# Fitting a nanobody to a bacterial glutaredoxin domain

How does a binder grip a surface where oily and charged side chains lie side by side? This site on a bacterial glutaredoxin domain-containing protein mixes leucines and isoleucine with lysines and glutamates, across helices and loops. Covering the oily groups sheds water favorably, but covering a charge is costly unless it finds a partner.

Target sequence: MIKLKIYGSKNCKVCEKIKKSLENLKRKDVEYKEIENLSKEDLKELKEILKEKKEAELPLVVEGDQVCELITSEDVILAKCGNKIRVIYEKDYNEAIEVLRFFLK

Starting nanobody: QVQLVESGGGLVQAEGSLRLSCLVSGDIDDINGDGWYRQAPGKQREFVARIYFVVLGVYADSVRGRFTISKDNSKKTLYLQMGSLQPEDTAVYYCRLGDDDSYWGQGTQVTVSS

Modelled complex:
Amino acid sequence: MIKLKIYGSKNCKVCEKIKKSLENLKRKDVEYKEIENLSKEDLKELKEILKEKKEAELPLVVEGDQVCELITSEDVILAKCGNKIRVIYEKDYNEAIEVLRFFLK
Amino acid sequence: QVQLVESGGGLVQAEGSLRLSCLVSGDIDDINGDGWYRQAPGKQREFVARIYFVVLGVYADSVRGRFTISKDNSKKTLYLQMGSLQPEDTAVYYCRLGDDDSYWGQGTQVTVSS
Repeated sequence: MIKLKIYGSKNCKVCEKIKKSLENLKRKDVEYKEIENLSKEDLKELKEILKEKKEAELPLVVEGDQVCELITSEDVILAKCGNKIRVIYEKDYNEAIEVLRFFLK
Repeated sequence: QVQLVESGGGLVQAEGSLRLSCLVSGDIDDINGDGWYRQAPGKQREFVARIYFVVLGVYADSVRGRFTISKDNSKKTLYLQMGSLQPEDTAVYYCRLGDDDSYWGQGTQVTVSS
């Protein structure tokens, strides 16, 4: 139902760490896409998302047409999309809660 | 007859800043994924930064947060703003067009003293 897209690059170590974390989860609600291998349709969508931006950086997390804030630790990956927080990867539920407490203060 | 001319290198103290420019001359298709690489003495050339869609930067971990890549398509110029420079940033910096190894500049020396 909810679908997140994460754009990464082979030239980005943080991106590769996220890619490896996601490969073990087999989630259908999160996609990882490499900027070097985007389809023409993906390219059009990404250009539309970025058209109002002055600058952006990979890894880029998108929900629909909204750019989300990526929060990472060794064992947790979260996306904050507006007021909503999506758990992309967690090794342990208690670790995810602790990361959320740090981020939300 | 595509030529790449890097400029902006020089000698700078640690914690200083430099801005590198890469002017593209000649006729060439718009190539996405332009970037900067560097090579220190005795080391292999390494990736520094690349830019897609004029705004989307990709950075090596060693320079993330300190360097900013940008591009001005109207001037056919690629930039690298380097801040908080450290001695380990000392290298010859090369610009590169696209993902293809066919188009490299001559390089510009950046030397950071301690």

Every structure and binding effect here is computed by prediction rather than measured. Residues are numbered sequentially along each chain, without an antibody numbering scheme. Substitutions are always in the nanobody, and each mutant is compared with the current lead, initially the starting design.

## 1. Y52L and G57Q

In CDR2, Y52 rests against target I35, while the G57 backbone hydrogen-bonds to target A56 and L58. What happens with leucine and glutamine in their places?

Result: The predicted effect is negative, and no reliable pose emerges. Either substitution could be responsible.

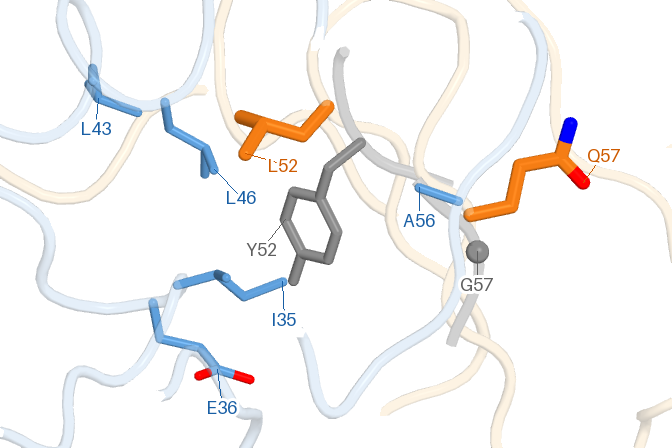
Y52L and G57Q near target I35, E36 and A56, with old side chains gray, new ones orange and target residues blue. Only one of the repeated predictions is pictured each time, with dashes for its possible hydrogen bonds; the description keeps to bonds found in a majority of the models.

## 2. Y52F

Y52 touches target I35. What does removing only its hydroxyl do?

Result: The modelled interface improves, making this mutant the current lead. F52 contacts target I35 and E36, and binder R50 gains a hydrogen bond to target N11. A plain ring probably suits the oily isoleucine without a hydroxyl to satisfy.

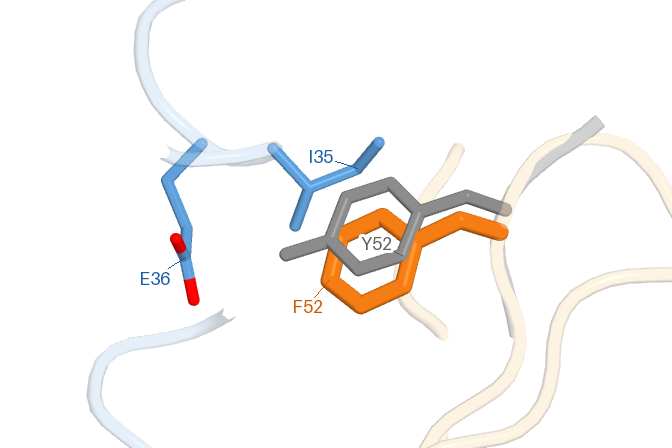
Y52F beside target I35 and E36.

## 3. G57N

G57 pairs with the backbone of target A56 and L58. How does asparagine fare here?

Result: The prediction is essentially unchanged, so the lead stays. N57 keeps both backbone bonds, suggesting that a side chain fits here but this one adds little.

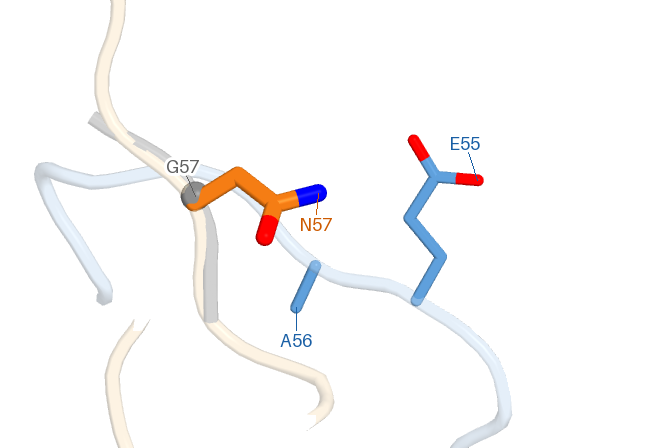
G57N near target E55 and A56.

## 4. V55Y

V55, in CDR2, lies against target L50 and K54 and makes a backbone bond to target A56. What does a large aromatic ring do here?

Result: The modelled interface deteriorates sharply, leaving no dependable pose. Tyrosine may be too bulky for the backbones to stay paired.

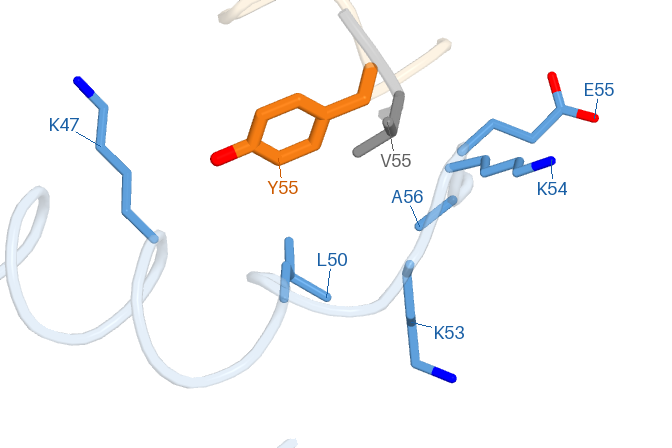
V55Y among target L50, K53, K54 and A56.

## 5. F53E and L56W

In CDR2, F53 contacts target I35, L38, L43, L46 and K47, and L56 contacts target I35, L50, A56, E57 and L58. How do glutamate and tryptophan compare?

Result: This mutant comes out far behind in the prediction, with its placement uncertain. Charge among leucines and added bulk are both plausible causes, but they cannot be separated here.

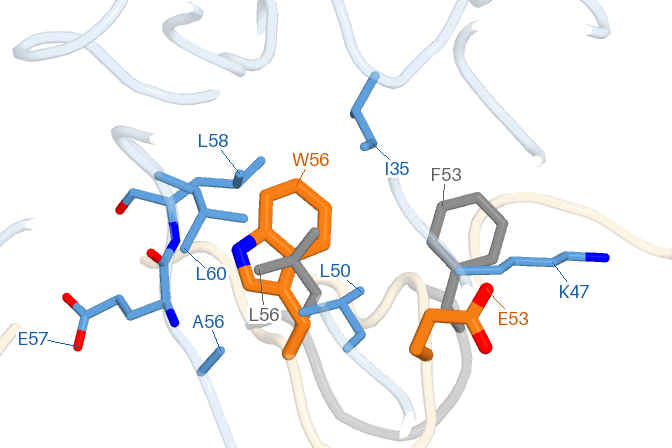
F53E and L56W overlaid on the lead's pose, near target I35, K47, L50 and L58.

## 6. V55D

V55 touches both a leucine and a lysine of the target, L50 and K54. What if it becomes an acid?

Result: The predicted effect is strongly negative, and no pose can be trusted. Taken with V55Y, this suggests that the position needs a compact, nonpolar side chain despite the nearby lysines.

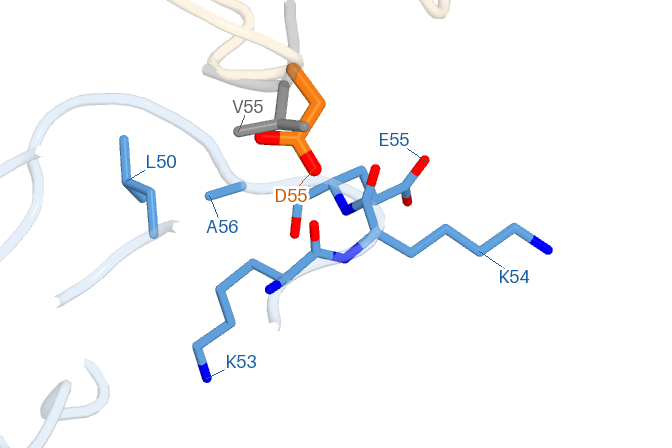
V55D overlaid on the lead's pose, near target L50, K53 and K54.

## 7. V58D

V58, in CDR2, contacts target S9, N11, C12 and L58. How does aspartate behave here?

Result: The mutant comes out ahead in the prediction and becomes the current lead. D58 hydrogen-bonds to target S9 and still touches target L58. That bond may outweigh both the like charge of nearby target E36 and the loss of the bond between binder R50 and target N11.

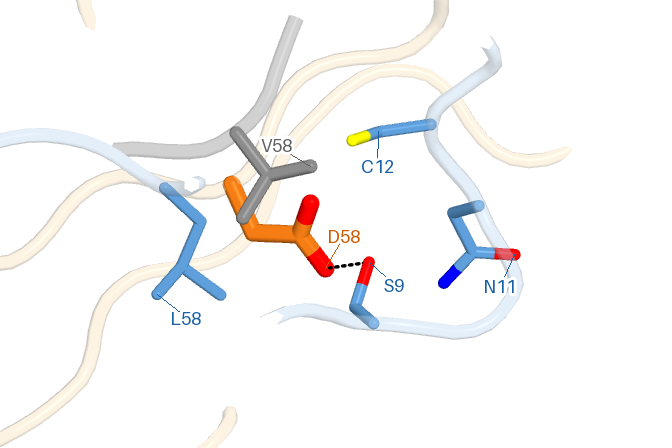
V58D with target S9, N11, C12 and L58.

## 8. Y59F

Y59, in CDR2, leans on target E57. Does its hydroxyl matter?

Result: The modelled interface holds about level, and the lead keeps tyrosine. F59 makes the same contact, so the ring appears to do the work.

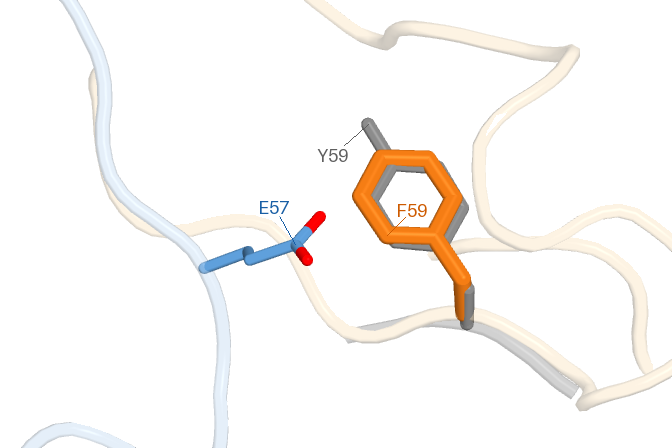
Y59F beside target E57.

## 9. N32L

N32, in CDR1, has no consistent contact with the target. What does leucine bring?

Result: The predicted effect is negative. L32 does reach target L43, so the contacts leave the decline unexplained. An extra hydrophobic contact is no guarantee of progress.

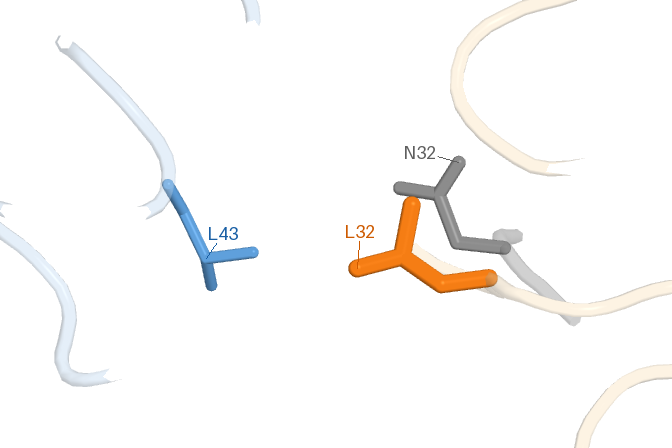
N32L near target L43.

## 10. Y59E

Y59 rests on target E57. What follows if glutamate replaces the ring?

Result: The modelled interface deteriorates greatly, with no convincing pose. Since phenylalanine is tolerated, the likely causes are the lost ring and repulsion between two acids.

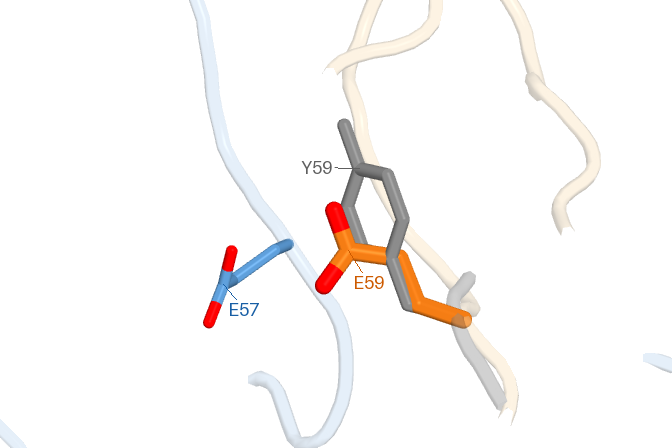
Y59E overlaid on the lead's pose, beside target E57.

## 11. G57K and G98E

G57 offers only its backbone to target A56 and L58, and G98, in CDR3, makes no lasting contact. What do two opposite charges do at these positions?

Result: The predicted effect is positive, and both substitutions enter the current lead. K57 keeps the backbone bonds and adds a salt bridge to target E55, while E98 finds no steady partner. In CDR1, D30 now pairs with target K47, and I31 meets target L43 and K44. The K57 bridge is a plausible contributor, though this mutant alone cannot divide the credit.

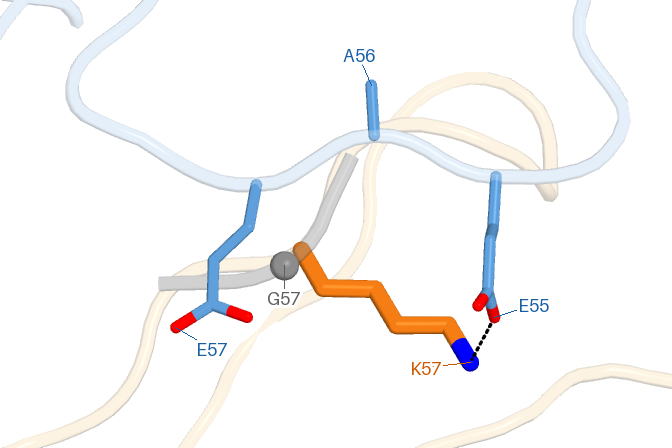
G57K near target E55, A56 and E57.

## 12. F52I

F52 now spans target I35 and L43. How does branched isoleucine compare?

Result: The mutant falls far behind in the prediction. I52 retains target I35 but loses L43, probably because it lacks the ring's reach.

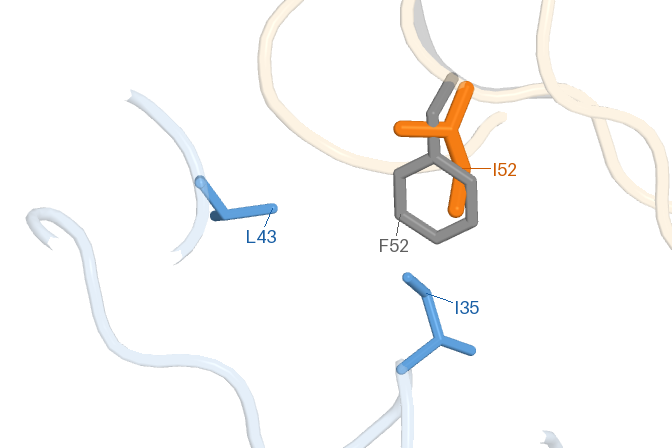
F52I with target I35 and L43.

## 13. F53L and V54D

F53 sits against target L43, L46 and K47, while its CDR2 neighbor V54 only grazes target K54. What comes of leucine and aspartate here?

Result: The modelled interface deteriorates. L53 loses target L43, D54 has no regular partner, and the contacts of binder D30 with target K47 and binder I31 with target L43 and K44 disappear. Reduced packing along the helix may be the cause, though either substitution could contribute.

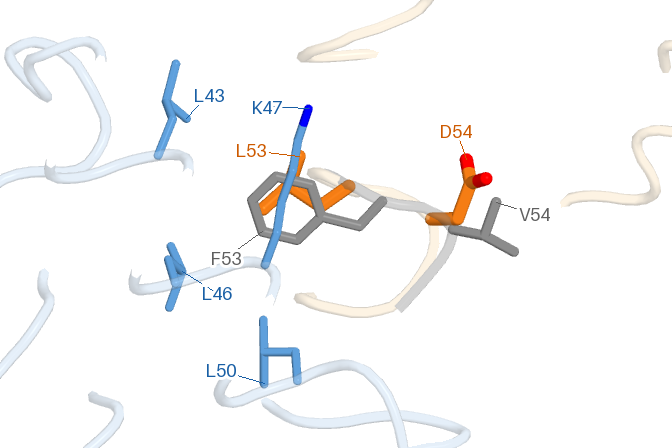
F53L and V54D near target L43, L46, K47 and L50.

## 14. F53L

F53 covers target L43, L46 and K47. What does leucine do on its own?

Result: The predicted effect is strongly negative. L53 touches the same three residues, but the salt bridge from binder D30 to target K47 is lost. The larger ring may fill this surface better and help position CDR1. Why the mutant that also carries V54D suffers less is unclear.

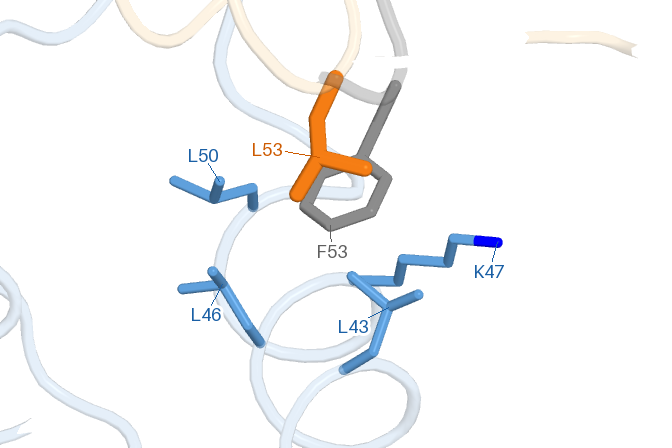
F53L with target L43, L46, K47 and L50.

## 15. R50S

R50, in CDR2, lies against target E36 and forms a salt bridge with it. What happens with a small, neutral serine?

Result: This mutant comes out far behind in the prediction. S50 makes no stable contact, the pose shifts, and binder D30 loses target K47. Arginine probably anchors the orientation, and it may also offset the repulsion between binder D58 and target E36.

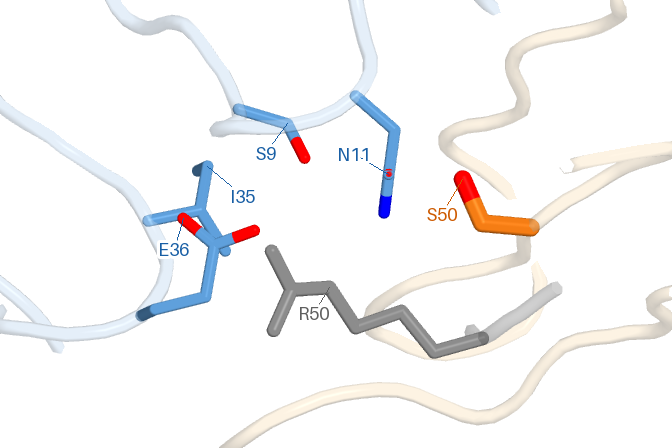
R50S near target S9, N11, I35 and E36.

## 16. K57N

K57 bridges to target E55 and pairs with the backbone of target A56 and L58. How does asparagine fare in this setting?

Result: The modelled interface deteriorates markedly. N57 preserves the backbone bonds but loses the salt bridge. Asparagine earlier matched glycine, so lysine's advantage probably lies in its charge and reach.

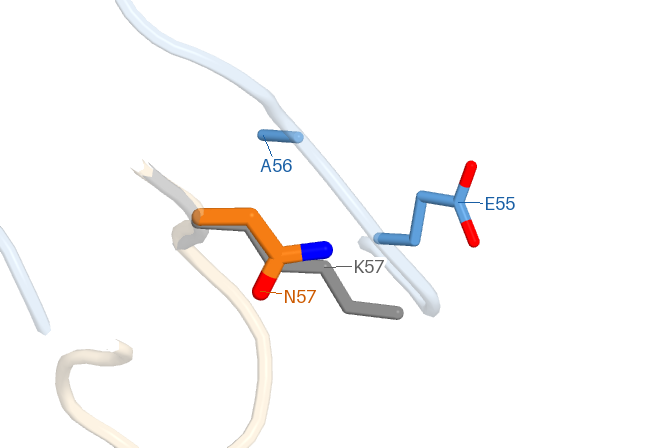
K57N beside target E55 and A56.

## 17. F52L

F52 contacts target I35 and L43. What does leucine, branched farther out than isoleucine, do here?

Result: The predicted effect is heavily negative. L52 merely brushes those two residues, and binder D30 again loses target K47. With both aliphatic replacements behind, the position appears to need a broad aromatic face.

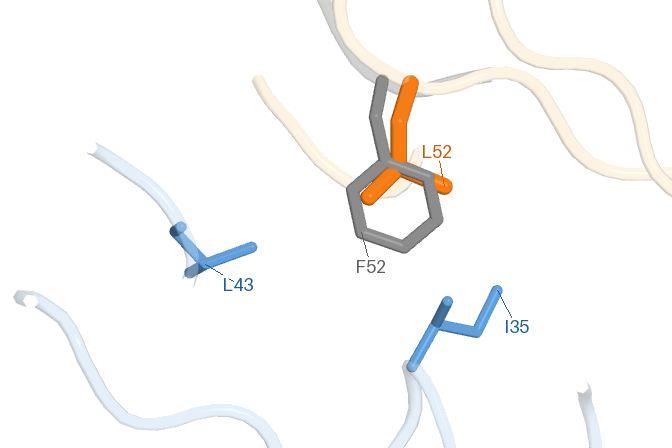
F52L with target I35 and L43.

## 18. G33S and S102V

Neither G33 in CDR1 nor S102 in CDR3 touches the target consistently. What do serine and valine change?

Result: The mutant comes out behind in the prediction. Neither new residue makes a steady contact, yet binder I31 loses target L43 and K44, and binder V55 loses target L50. An indirect change in loop shape is possible, but cannot be assigned to either substitution.

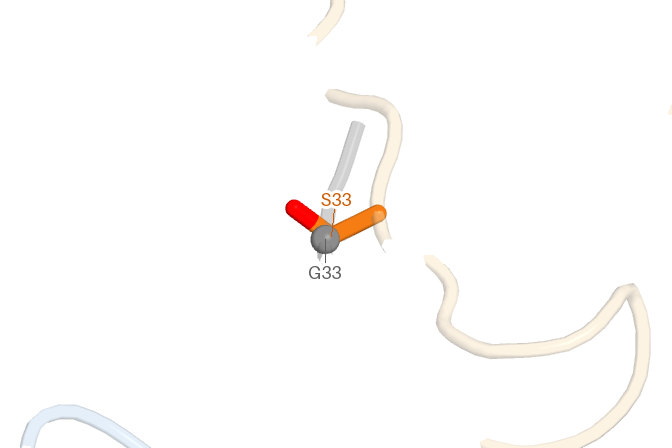
G33S, with no target residue close enough to be drawn.

## What does this target want?

The best design is mutant 11, carrying Y52F, G57K, V58D and G98E. It comes out far ahead of the start in the prediction, and confidence in its modelled interface is moderate.

Final nanobody: QVQLVESGGGLVQAEGSLRLSCLVSGDIDDINGDGWYRQAPGKQREFVARIFFVVLKDYADSVRGRFTISKDNSKKTLYLQMGSLQPEDTAVYYCRLEDDDSYWGQGTQVTVSS

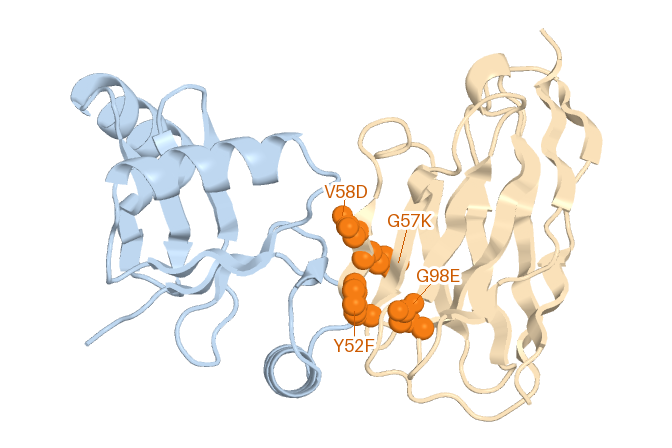
The final complex, with the target pale blue, the nanobody pale orange and the side chains that differ from the start as orange spheres.

The predictions favor an interface carried mainly by CDR2. Phenylalanines at binder positions 52 and 53 cover target I35, L43, L46 and K47. Compact V55 and L56 lie against target L50, while binder positions 55 and 57 pair with the target's backbone at A56 and L58. Position 59 takes either tyrosine or phenylalanine against target E57.

Around this core, the predictions favor polar groups with specific partners: binder R50 with target E36, K57 with target E55, and D58 with target S9. Binder D30 and R64 add modelled salt bridges to target K47 and E57, though neither position is varied here.

The predictions argue against aliphatic replacements for the rings at binder positions 52 and 53, a bulky ring or an acid at 55, an acid at 59, leucine at 32, and removing the positive charge at 50 or 57.